# Designing a nanobody against a Rhodobacterales toxin

The target was a toxin from Rhodobacterales.

Target sequence: MKDLRLSDRAQSDMAEIWTYSFETFGAVQAERYIRDIHSVFIALCTGSARWHPADDLRQGYRRARVGSHFVFFVETGDAVEVVRVLHQRMDAGRWV

Starting nanobody, numbered sequentially like the target: EVQLVESGGGQVETGGSLRLSCQASGSTSGIAQEAWFRQRPGKEREFVATIWIRLGLITYGSSVKGRFTISRDNAKSTVYLQMNSLKPEDTAVYYCYAQRGSRRSWGQGTQVTVSS

The predicted pose of the binder on its target:
Amino acid sequence: MKDLRLSDRAQSDMAEIWTYSFETFGAVQAERYIRDIHSVFIALCTGSARWHPADDLRQGYRRARVGSHFVFFVETGDAVEVVRVLHQRMDAGRWV
Amino acid sequence: EVQLVESGGGQVETGGSLRLSCQASGSTSGIAQEAWFRQRPGKEREFVATIWIRLGLITYGSSVKGRFTISRDNAKSTVYLQMNSLKPEDTAVYYCYAQRGSRRSWGQGTQVTVSS
Repeated sequence: MKDLRLSDRAQSDMAEIWTYSFETFGAVQAERYIRDIHSVFIALCTGSARWHPADDLRQGYRRARVGSHFVFFVETGDAVEVVRVLHQRMDAGRWV
Repeated sequence: EVQLVESGGGQVETGGSLRLSCQASGSTSGIAQEAWFRQRPGKEREFVATIWIRLGLITYGSSVKGRFTISRDNAKSTVYLQMNSLKPEDTAVYYCYAQRGSRRSWGQGTQVTVSS
């Protein structure tokens, strides 16, 4: 299993997702959604998650879907680095 | 509403270890997430580690490469950062962070200096 790392921006993305989900749906739903996203992070680290190339954004970038978000990441020999977690309706080229 | 006080900073030689503590007080029962950030000389503040308290989920920043471990004593409302195999580039002011609902709180910071 590869190590999981988050970029500074991905950490901020997770905090914003929590805030929005908490304010809109309450703590129980916000916790479920954070857990769902984290489960995709772990599945990427074990090689069990589906992903698609995102080289159109940056060479070597990949993305995986979770709920209404995409997880953008890069993979090295020993780690998965989550670069951003963005809502599916956001322009990834502008925000990545 | 939440007050955060860091301790455990200081000077240590390269290869050494240090353990930071951050005690939360005030309205602590609603804290969803706690984290450590740091600011190295001449750099922007960067993410080091976080714990999602009720979920038990832990993530780390890119720069610590498995050398650091975050943990929490829920009874004491205290989060820890165990820092091993320290390098001069780990020299920074380390900040504790908490999110309770939509509110974010920061500690004052504690200096860590790693000498060669």

All structures and binding outcomes described here came from computer prediction, not from measurement.

## CDR1 and CDR2 at the interface

The first design changed the binder's Gln33 to Ile in CDR1 and Thr59 to Gly in CDR2. Gln33 had only grazed the target's Gln11, while Thr59 had rested on its Leu6. Following these mutations, the binder was predicted to bind about as strongly as before. Ile33 packed against the target's Ala15 and Trp18, but Gly59 nearly lost touch with Leu6. Elsewhere, binder Trp52 gained packing on target Met14, and binder Gln99 lost its packing on Trp18. Gains and losses may have cancelled, and the starting nanobody remained the parent sequence, the best so far and the basis for the next design.

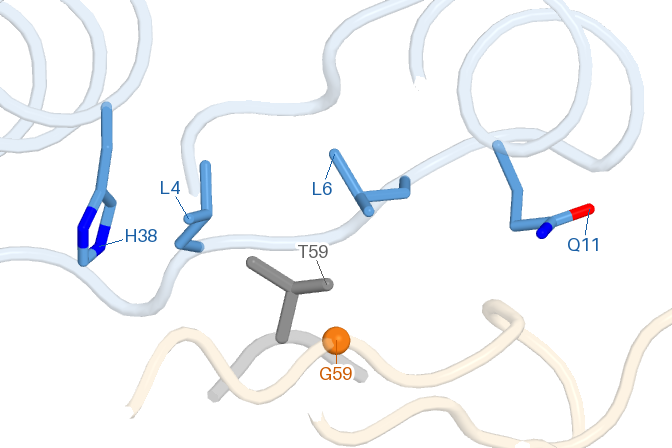
Thr59 to Gly near target Leu4, Leu6, Gln11 and His38, with the old side chain gray, the new one orange and target residues blue. Dashes in these pictures mark polar contacts in a single prediction; a bond that most other predictions lack is treated as absent in the text.

Next came Arg54 to Asn and Leu55 to Thr, both in CDR2. Arg54 had formed a salt bridge with the target's Glu31, and Leu55 had packed against Glu31 and Ile34. Predicted affinity showed no real departure from the parent sequence, which stayed in place. Asn54 still touched Glu31, and Thr55 lay against the target's Arg35. The salt bridge was apparently dispensable in this pairing, perhaps because exposed charges are already well solvated by water.

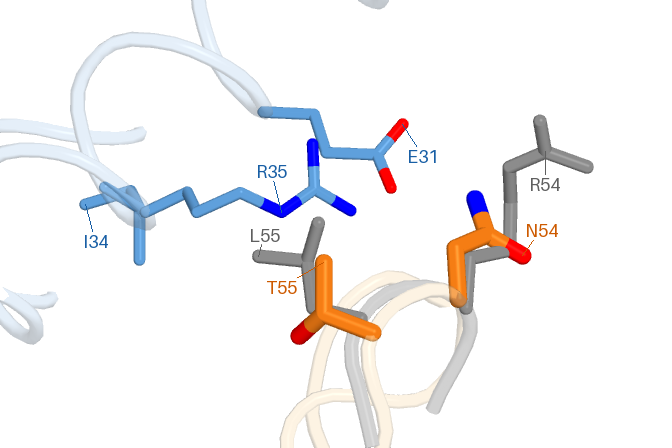
Arg54 to Asn and Leu55 to Thr beside target Glu31, Ile34 and Arg35.

Leu57 to Tyr in CDR2 was combined with Ser102 to Tyr in CDR3. Leu57 had leaned on the target's His38, and Ser102 had packed against and hydrogen-bonded to its Glu23. Modelled binding trailed far behind the parent sequence, and both mutations were dropped. No reliable placement on the target emerged, so there were no new contacts to inspect. Either ring could have crowded its site.

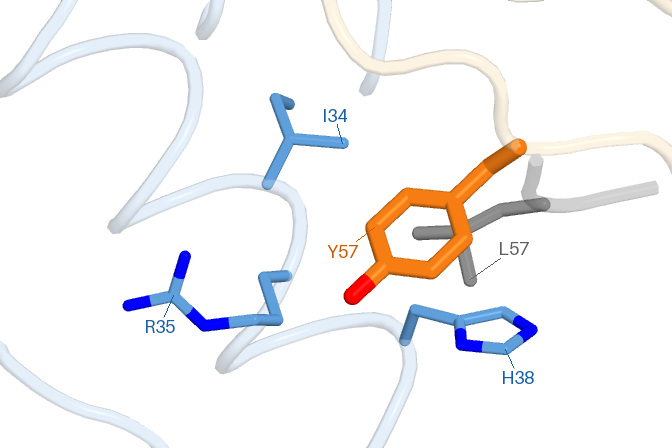
Leu57 to Tyr near target Ile34, Arg35 and His38.

## CDR3 and the surface around the target's Trp18

The next design changed only Gly101 to Ser. This CDR3 glycine had hydrogen-bonded through its backbone to the target's Trp18. With serine, the binder was predicted to bind more weakly, so glycine stayed. The hydrogen bond survived, Ser101 added packing on target Phe22, and framework Phe37 came against target Gln11. These extra contacts did not explain the decline. One possibility is that the loop favored a backbone shape that is easiest for glycine.

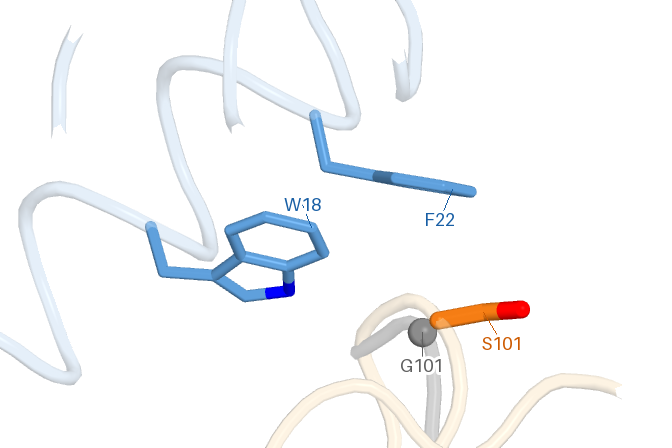
Gly101 to Ser beside target Trp18 and Phe22.

Ala32 to Asp and Trp52 to Phe altered two binder residues that had packed on the target's Trp18, with Trp52 also reaching its Ile34. Computed affinity declined sharply from the parent sequence, and the pair was discarded. The binder's position became uncertain. Burying a carboxylate against an aromatic ring is usually costly, and phenylalanine covers less surface than tryptophan, so either mutation could have been responsible.

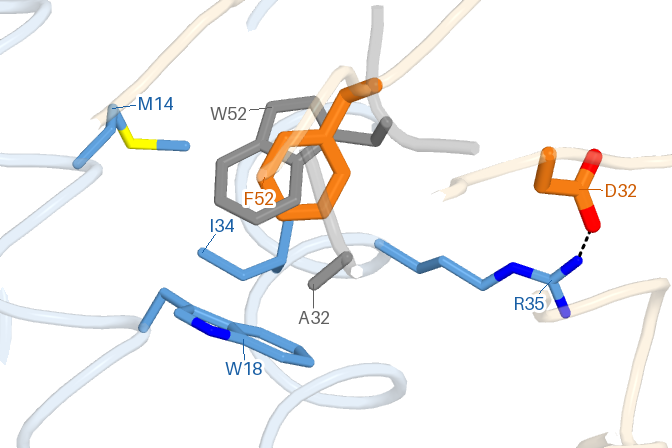
Ala32 to Asp and Trp52 to Phe near target Met14, Trp18, Ile34 and Arg35.

Arg54 to Tyr and Ser102 to Lys replaced the binder's partners for two target glutamates, Glu31 and Glu23 respectively. Predicted binding fell far short of the parent sequence, with no dependable arrangement of the complex, and neither mutation was kept. Lysine might seem a natural match for Glu23, but a long side chain may not fit where serine did. Its effect could not be separated from that of the tyrosine.

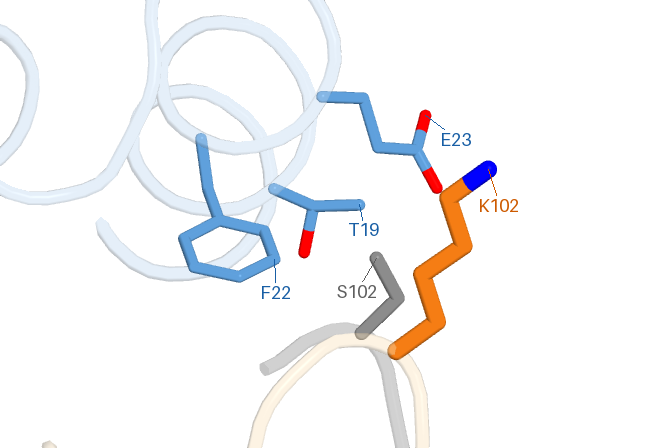
Ser102 to Lys, laid onto the earlier design's pose, near target Thr19, Phe22 and Glu23.

Arg104 to Glu reversed a charge in CDR3, where the arginine had only brushed the target's Ala15, Glu16 and Thr19. After this mutation, the binder was expected to bind far more weakly, and the parent sequence stood. No convincing complex was found. Repulsion from Glu16 may have mattered in this background, although such light contacts did little to explain so large a loss.

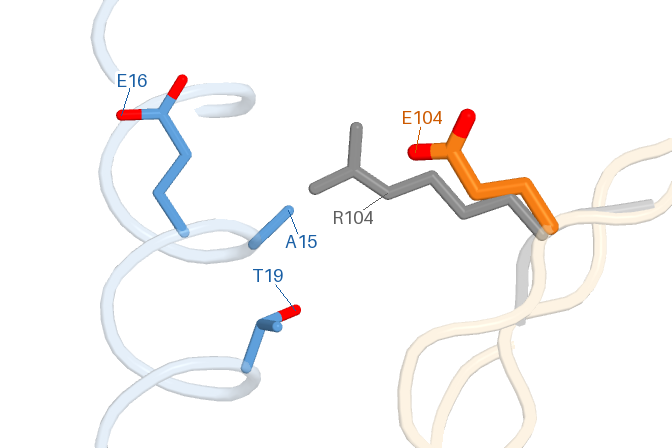
Arg104 to Glu, laid onto the earlier design's pose, near target Ala15, Glu16 and Thr19.

Ser102 to Glu was then tested alone, replacing the hydroxyl that had hydrogen-bonded to the target's Glu23. Predicted affinity dropped steeply from the parent sequence, the binder found no settled position, and serine was retained. Two neighboring carboxylates would probably repel. Since designs with tyrosine and lysine here had also fared badly, size may have mattered as well as charge.

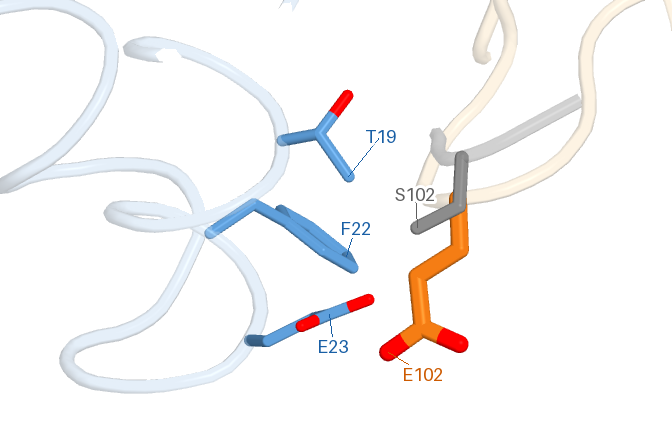
Ser102 to Glu beside target Thr19, Phe22 and Glu23.

Another design paired Ile58 to Pro with Gly101 to Asp. Ile58, in CDR2, had made only glancing contact with the target's His38, while Gly101 had supplied the backbone hydrogen bond to its Trp18. Modelled binding lagged far behind the parent sequence and gave no trustworthy structure, so the design was set aside. A penalty for aspartate would fit the earlier result with serine, but proline could equally have distorted the CDR2 backbone.

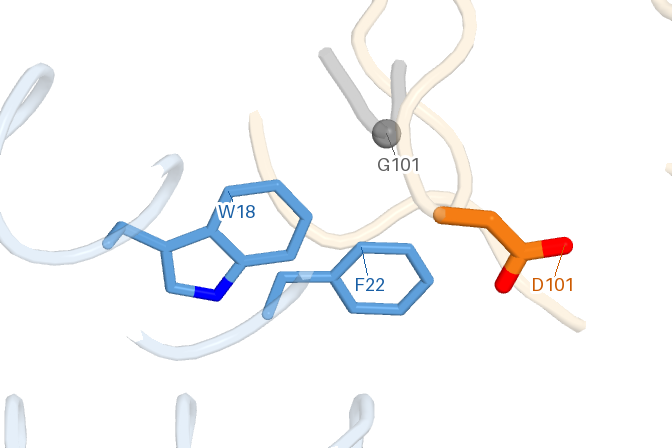
Gly101 to Asp beside target Trp18 and Phe22.

## CDR2 along the target's Glu31 to His38 helix

Leu55 to Thr returned, this time with Tyr97 to Trp. Leu55 had packed on the target's Glu31 and Ile34, and Tyr97, in CDR3, had just reached its Ala15. The binder was now predicted to bind much more weakly, without a well-defined position, and the parent sequence was unchanged. Because threonine had been tolerated alongside Asn54, suspicion fell on the larger ring at position 97, though it was not tested alone.

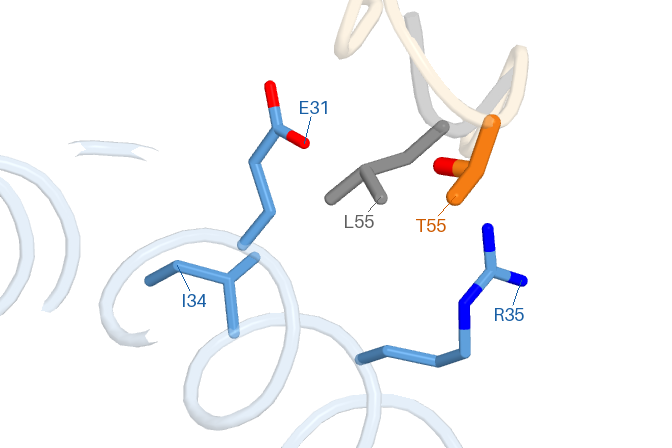
Leu55 to Thr, laid onto the earlier design's pose, near target Glu31, Ile34 and Arg35.

The same two binder positions, with the same original contacts, were next changed by Leu55 to Lys and Tyr97 to Phe. Computed affinity showed a large decline from the parent sequence, and this pair was also dropped. With the complex unresolved, the cause stayed open. Lysine would have brought a positive charge near the target's Arg35, while phenylalanine removed a hydroxyl that may have supported the binder's own structure.

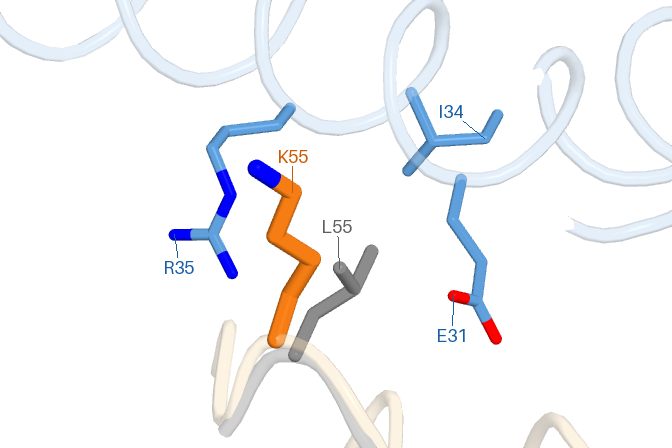
Leu55 to Lys, laid onto the earlier design's pose, near target Glu31, Ile34 and Arg35.

Leu57 to Val and Ile58 to Phe changed adjacent CDR2 residues, the first having packed on the target's His38 and the second having skimmed it. Predicted binding surpassed that of the parent sequence, and this design became the new parent. Val57 still packed on His38, and Phe58 remained only lightly in touch with it. The contacts thus offered no explanation, and neither mutation could be credited separately.

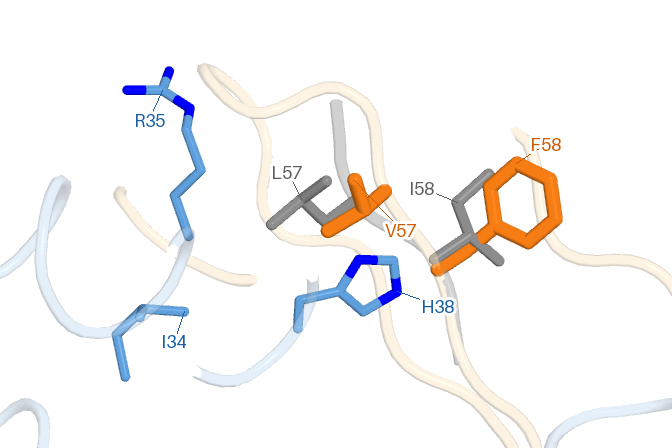
Leu57 to Val and Ile58 to Phe near target Ile34, Arg35 and His38.

On this background, Thr28 to Ile was combined with Arg54 to Tyr. Thr28, in CDR1, had made no consistent contact with the target, whereas Arg54 had formed the salt bridge to its Glu31. The binder was expected to bind far more weakly, could not be placed reliably, and was not taken further. Both designs containing Tyr54 had now fared badly, unlike the one with Asn54. That suggested trouble with the bulky ring, though each had carried a second mutation.

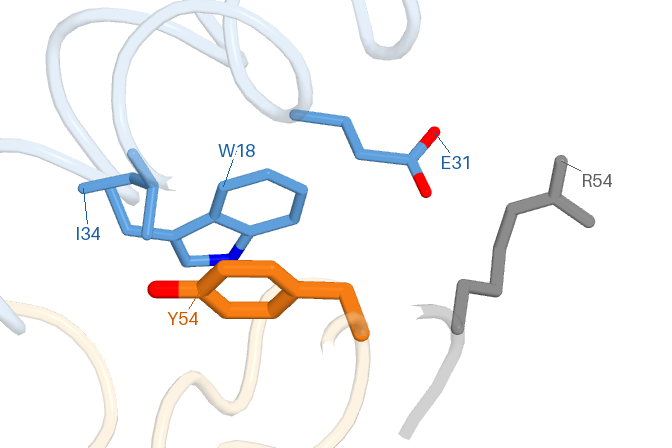
Arg54 to Tyr near target Trp18, Glu31 and Ile34.

Val57 to Phe enlarged the binder side chain that rested on the target's His38. Predicted affinity improved over the parent sequence, and the mutation was carried forward. Phe57 packed on both His38 and target Ile34, while binder Thr50 gained contact with target Gln11. The ring probably covered more of this helix face than valine could. The earlier loss with Tyr57 may therefore have come from its hydroxyl, its different background or the accompanying Tyr102, rather than from ring size.

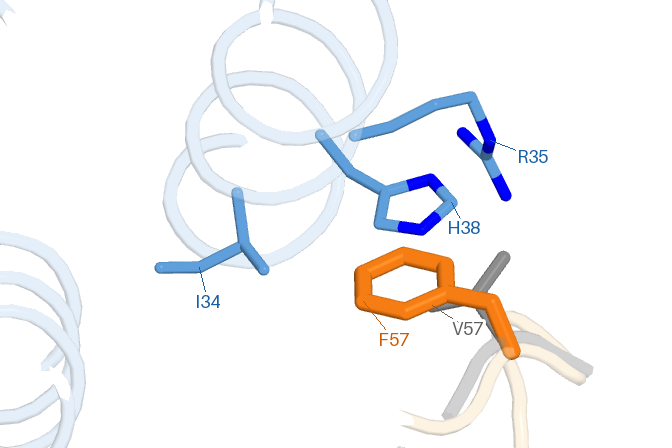
Val57 to Phe beside target Ile34, Arg35 and His38.

Thr50 to Ile and Trp52 to Phe came next. Thr50 had packed against the target's Gln11, and Trp52 against its Trp18 and Ile34. Modelled binding fell well below that of the parent sequence, with no credible complex, so both original residues stayed. This second large loss involving Phe52 hinted that the full tryptophan ring mattered, although isoleucine may also have been a poor neighbor for polar Gln11.

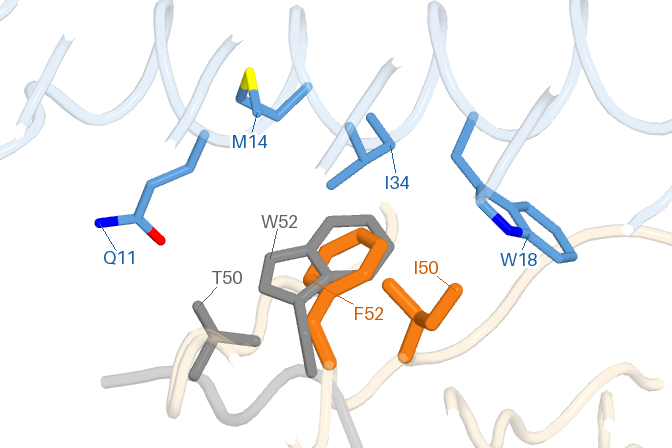
Thr50 to Ile and Trp52 to Phe near target Gln11, Met14, Trp18 and Ile34.

Leu55 to Thr was then made by itself. In the current parent sequence, Leu55 had packed on the target's Glu31, Ile34 and Arg35. Following the mutation, the binder was predicted to bind more strongly, and it became the parent. Thr55 packed against Arg35 and target His38 and hydrogen-bonded to the histidine. Binder Gln33 also gained a hydrogen bond to target Gln11, while binder Trp52 reached His38 and Phe57 reached target Leu4. The small polar side chain may have let CDR2 settle more closely. Its hydrogen bond had been absent in the Asn54 design, so the benefit probably depended on the surrounding residues.

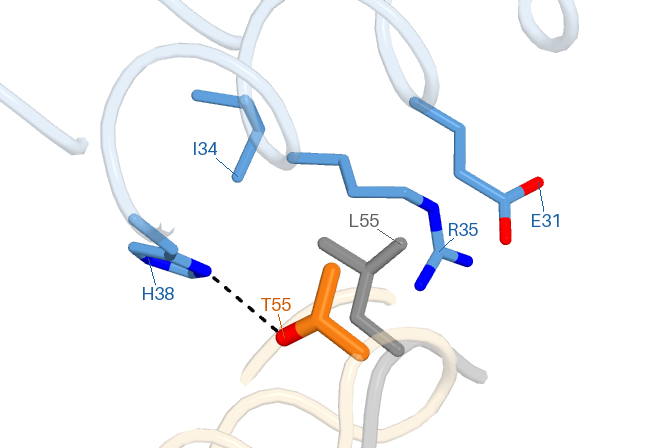
Leu55 to Thr beside target Glu31, Ile34, Arg35 and His38.

Trp52 to Asp was paired with Thr55 to Val. Trp52 had spanned the target's Trp18, Ile34 and His38, and Thr55 had packed on Arg35 and hydrogen-bonded to His38. Computed affinity declined greatly from the parent sequence, the binder's placement became doubtful, and neither mutation was adopted. Aspartate put a small charged group on a largely hydrophobic surface, and valine lacked the hydroxyl for the hydrogen bond. Either could have caused the loss.

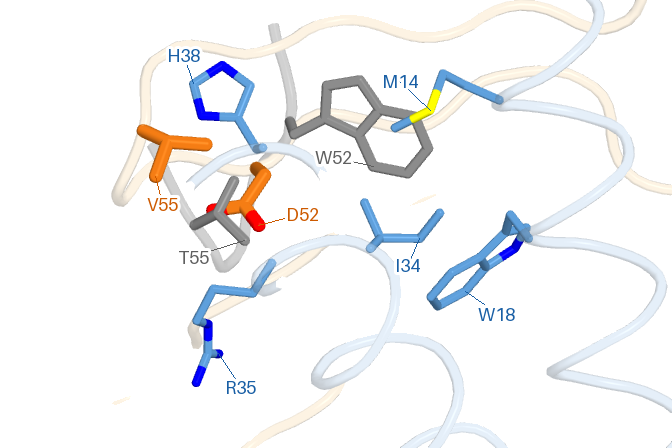
Trp52 to Asp and Thr55 to Val near target Met14, Trp18, Ile34, Arg35 and His38.

## The surfaces around the target's Thr19 and Glu31

Arg104 to Ala shortened a CDR3 side chain that, in this parent sequence, had hydrogen-bonded to the target's Thr19. Predicted binding trailed the parent by a wide margin, and the mutation was dropped. Ala104 made no lasting contact, and the binder shifted on the target. Arginine may have helped hold this background in position, though the contacts did not establish how.

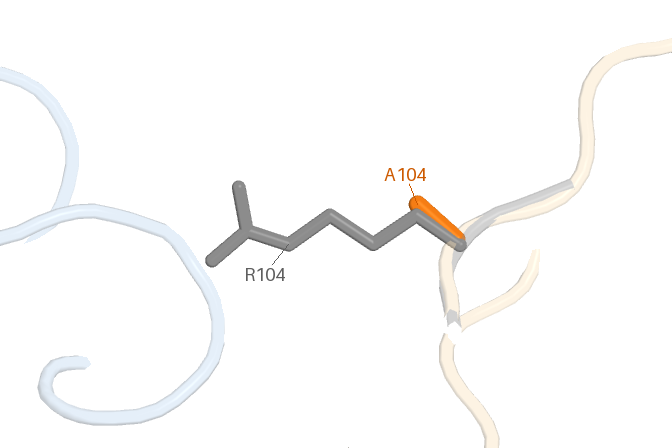
Arg104 to Ala, with the old binder laid onto the new pose and no target residue close enough to be drawn.

Arg54 to Ala was combined with Arg104 to Glu. By this stage Arg54 had packed on the target's Glu31 without a salt bridge, and Arg104 had held the hydrogen bond to its Thr19. Following these mutations, the binder was predicted to bind more strongly, and both were kept. Ala54 still touched Glu31, while Glu104 only brushed target Ala15. Framework Phe47 gained packing on target Leu6, and binder Ser102 lost its hydrogen bond to target Glu23. These contacts did not explain why Glu104, so damaging on its own in the starting nanobody, was now accommodated. Ala54 or the remodelled CDR2 may have changed its effect.

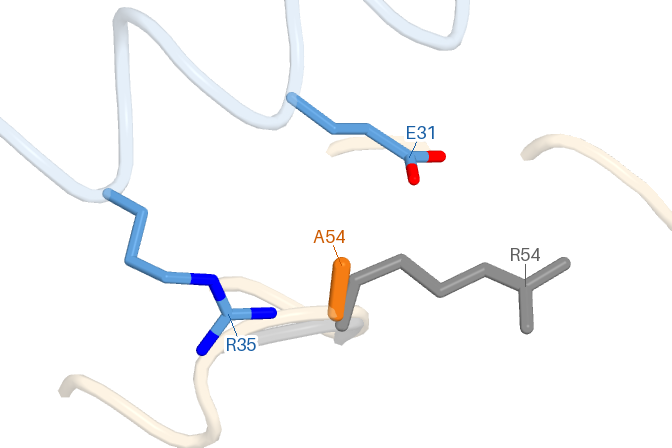
Arg54 to Ala beside target Glu31 and Arg35.

## What the target wants from a binder

That design was the best overall, with a confidently modelled interface and far stronger predicted binding than the starting nanobody. It carried Arg54 to Ala, Leu55 to Thr, Leu57 to Phe (by way of valine), Ile58 to Phe and Arg104 to Glu.

Final sequence: EVQLVESGGGQVETGGSLRLSCQASGSTSGIAQEAWFRQRPGKEREFVATIWIATGFFTYGSSVKGRFTISRDNAKSTVYLQMNSLKPEDTAVYYCYAQRGSRESWGQGTQVTVSS

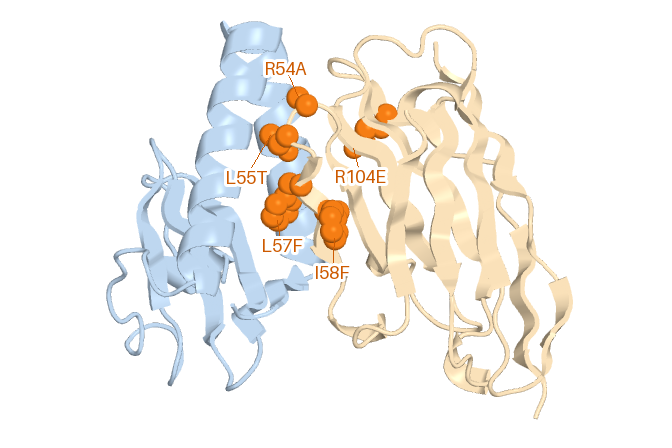
The whole final complex, with the target pale blue, the binder pale orange and the side chains that differ from the start as orange spheres.

The predictions favored large aromatic side chains at two CDR2 positions. Trp52 covered the target's Met14, Trp18, Ile34 and His38, and Phe57 covered its Leu4, His38, Phe41 and Ile42. Between them, smaller residues were favored: threonine at 55, hydrogen-bonding to His38, and alanine at 54, where a salt bridge to Glu31 was not required.

Around the target's Trp18, the favored designs kept a small Ala32, a Gly101 with its backbone hydrogen bond, and a compact Ser102 beside target Glu23. Binder Gln99 packed on Trp18 and hydrogen-bonded to target Thr19 and the Ala15 backbone, while Gln33 provided a polar partner for target Gln11.

The framework also carried part of the modelled interface. Phe47 packed on the target's Leu6, Asp8 and Gln11, Tyr60 made a backbone hydrogen bond with its Leu6, and Ser62 hydrogen-bonded to its Glu81. Binder Glu46 sat near the like charge of target Asp8. None of these framework positions was varied, so their preferences remained untested.

The clearest things to avoid, according to single mutations, were serine at 101, glutamate at 102 and alanine at 104. Paired mutations argued less directly against replacing Trp52 or Tyr97, placing tyrosine at 54, or putting aspartate beside the target's Trp18. Glutamate at 104 was favored only together with Ala54 and the remodelled CDR2, so it should not be assumed to suit another background.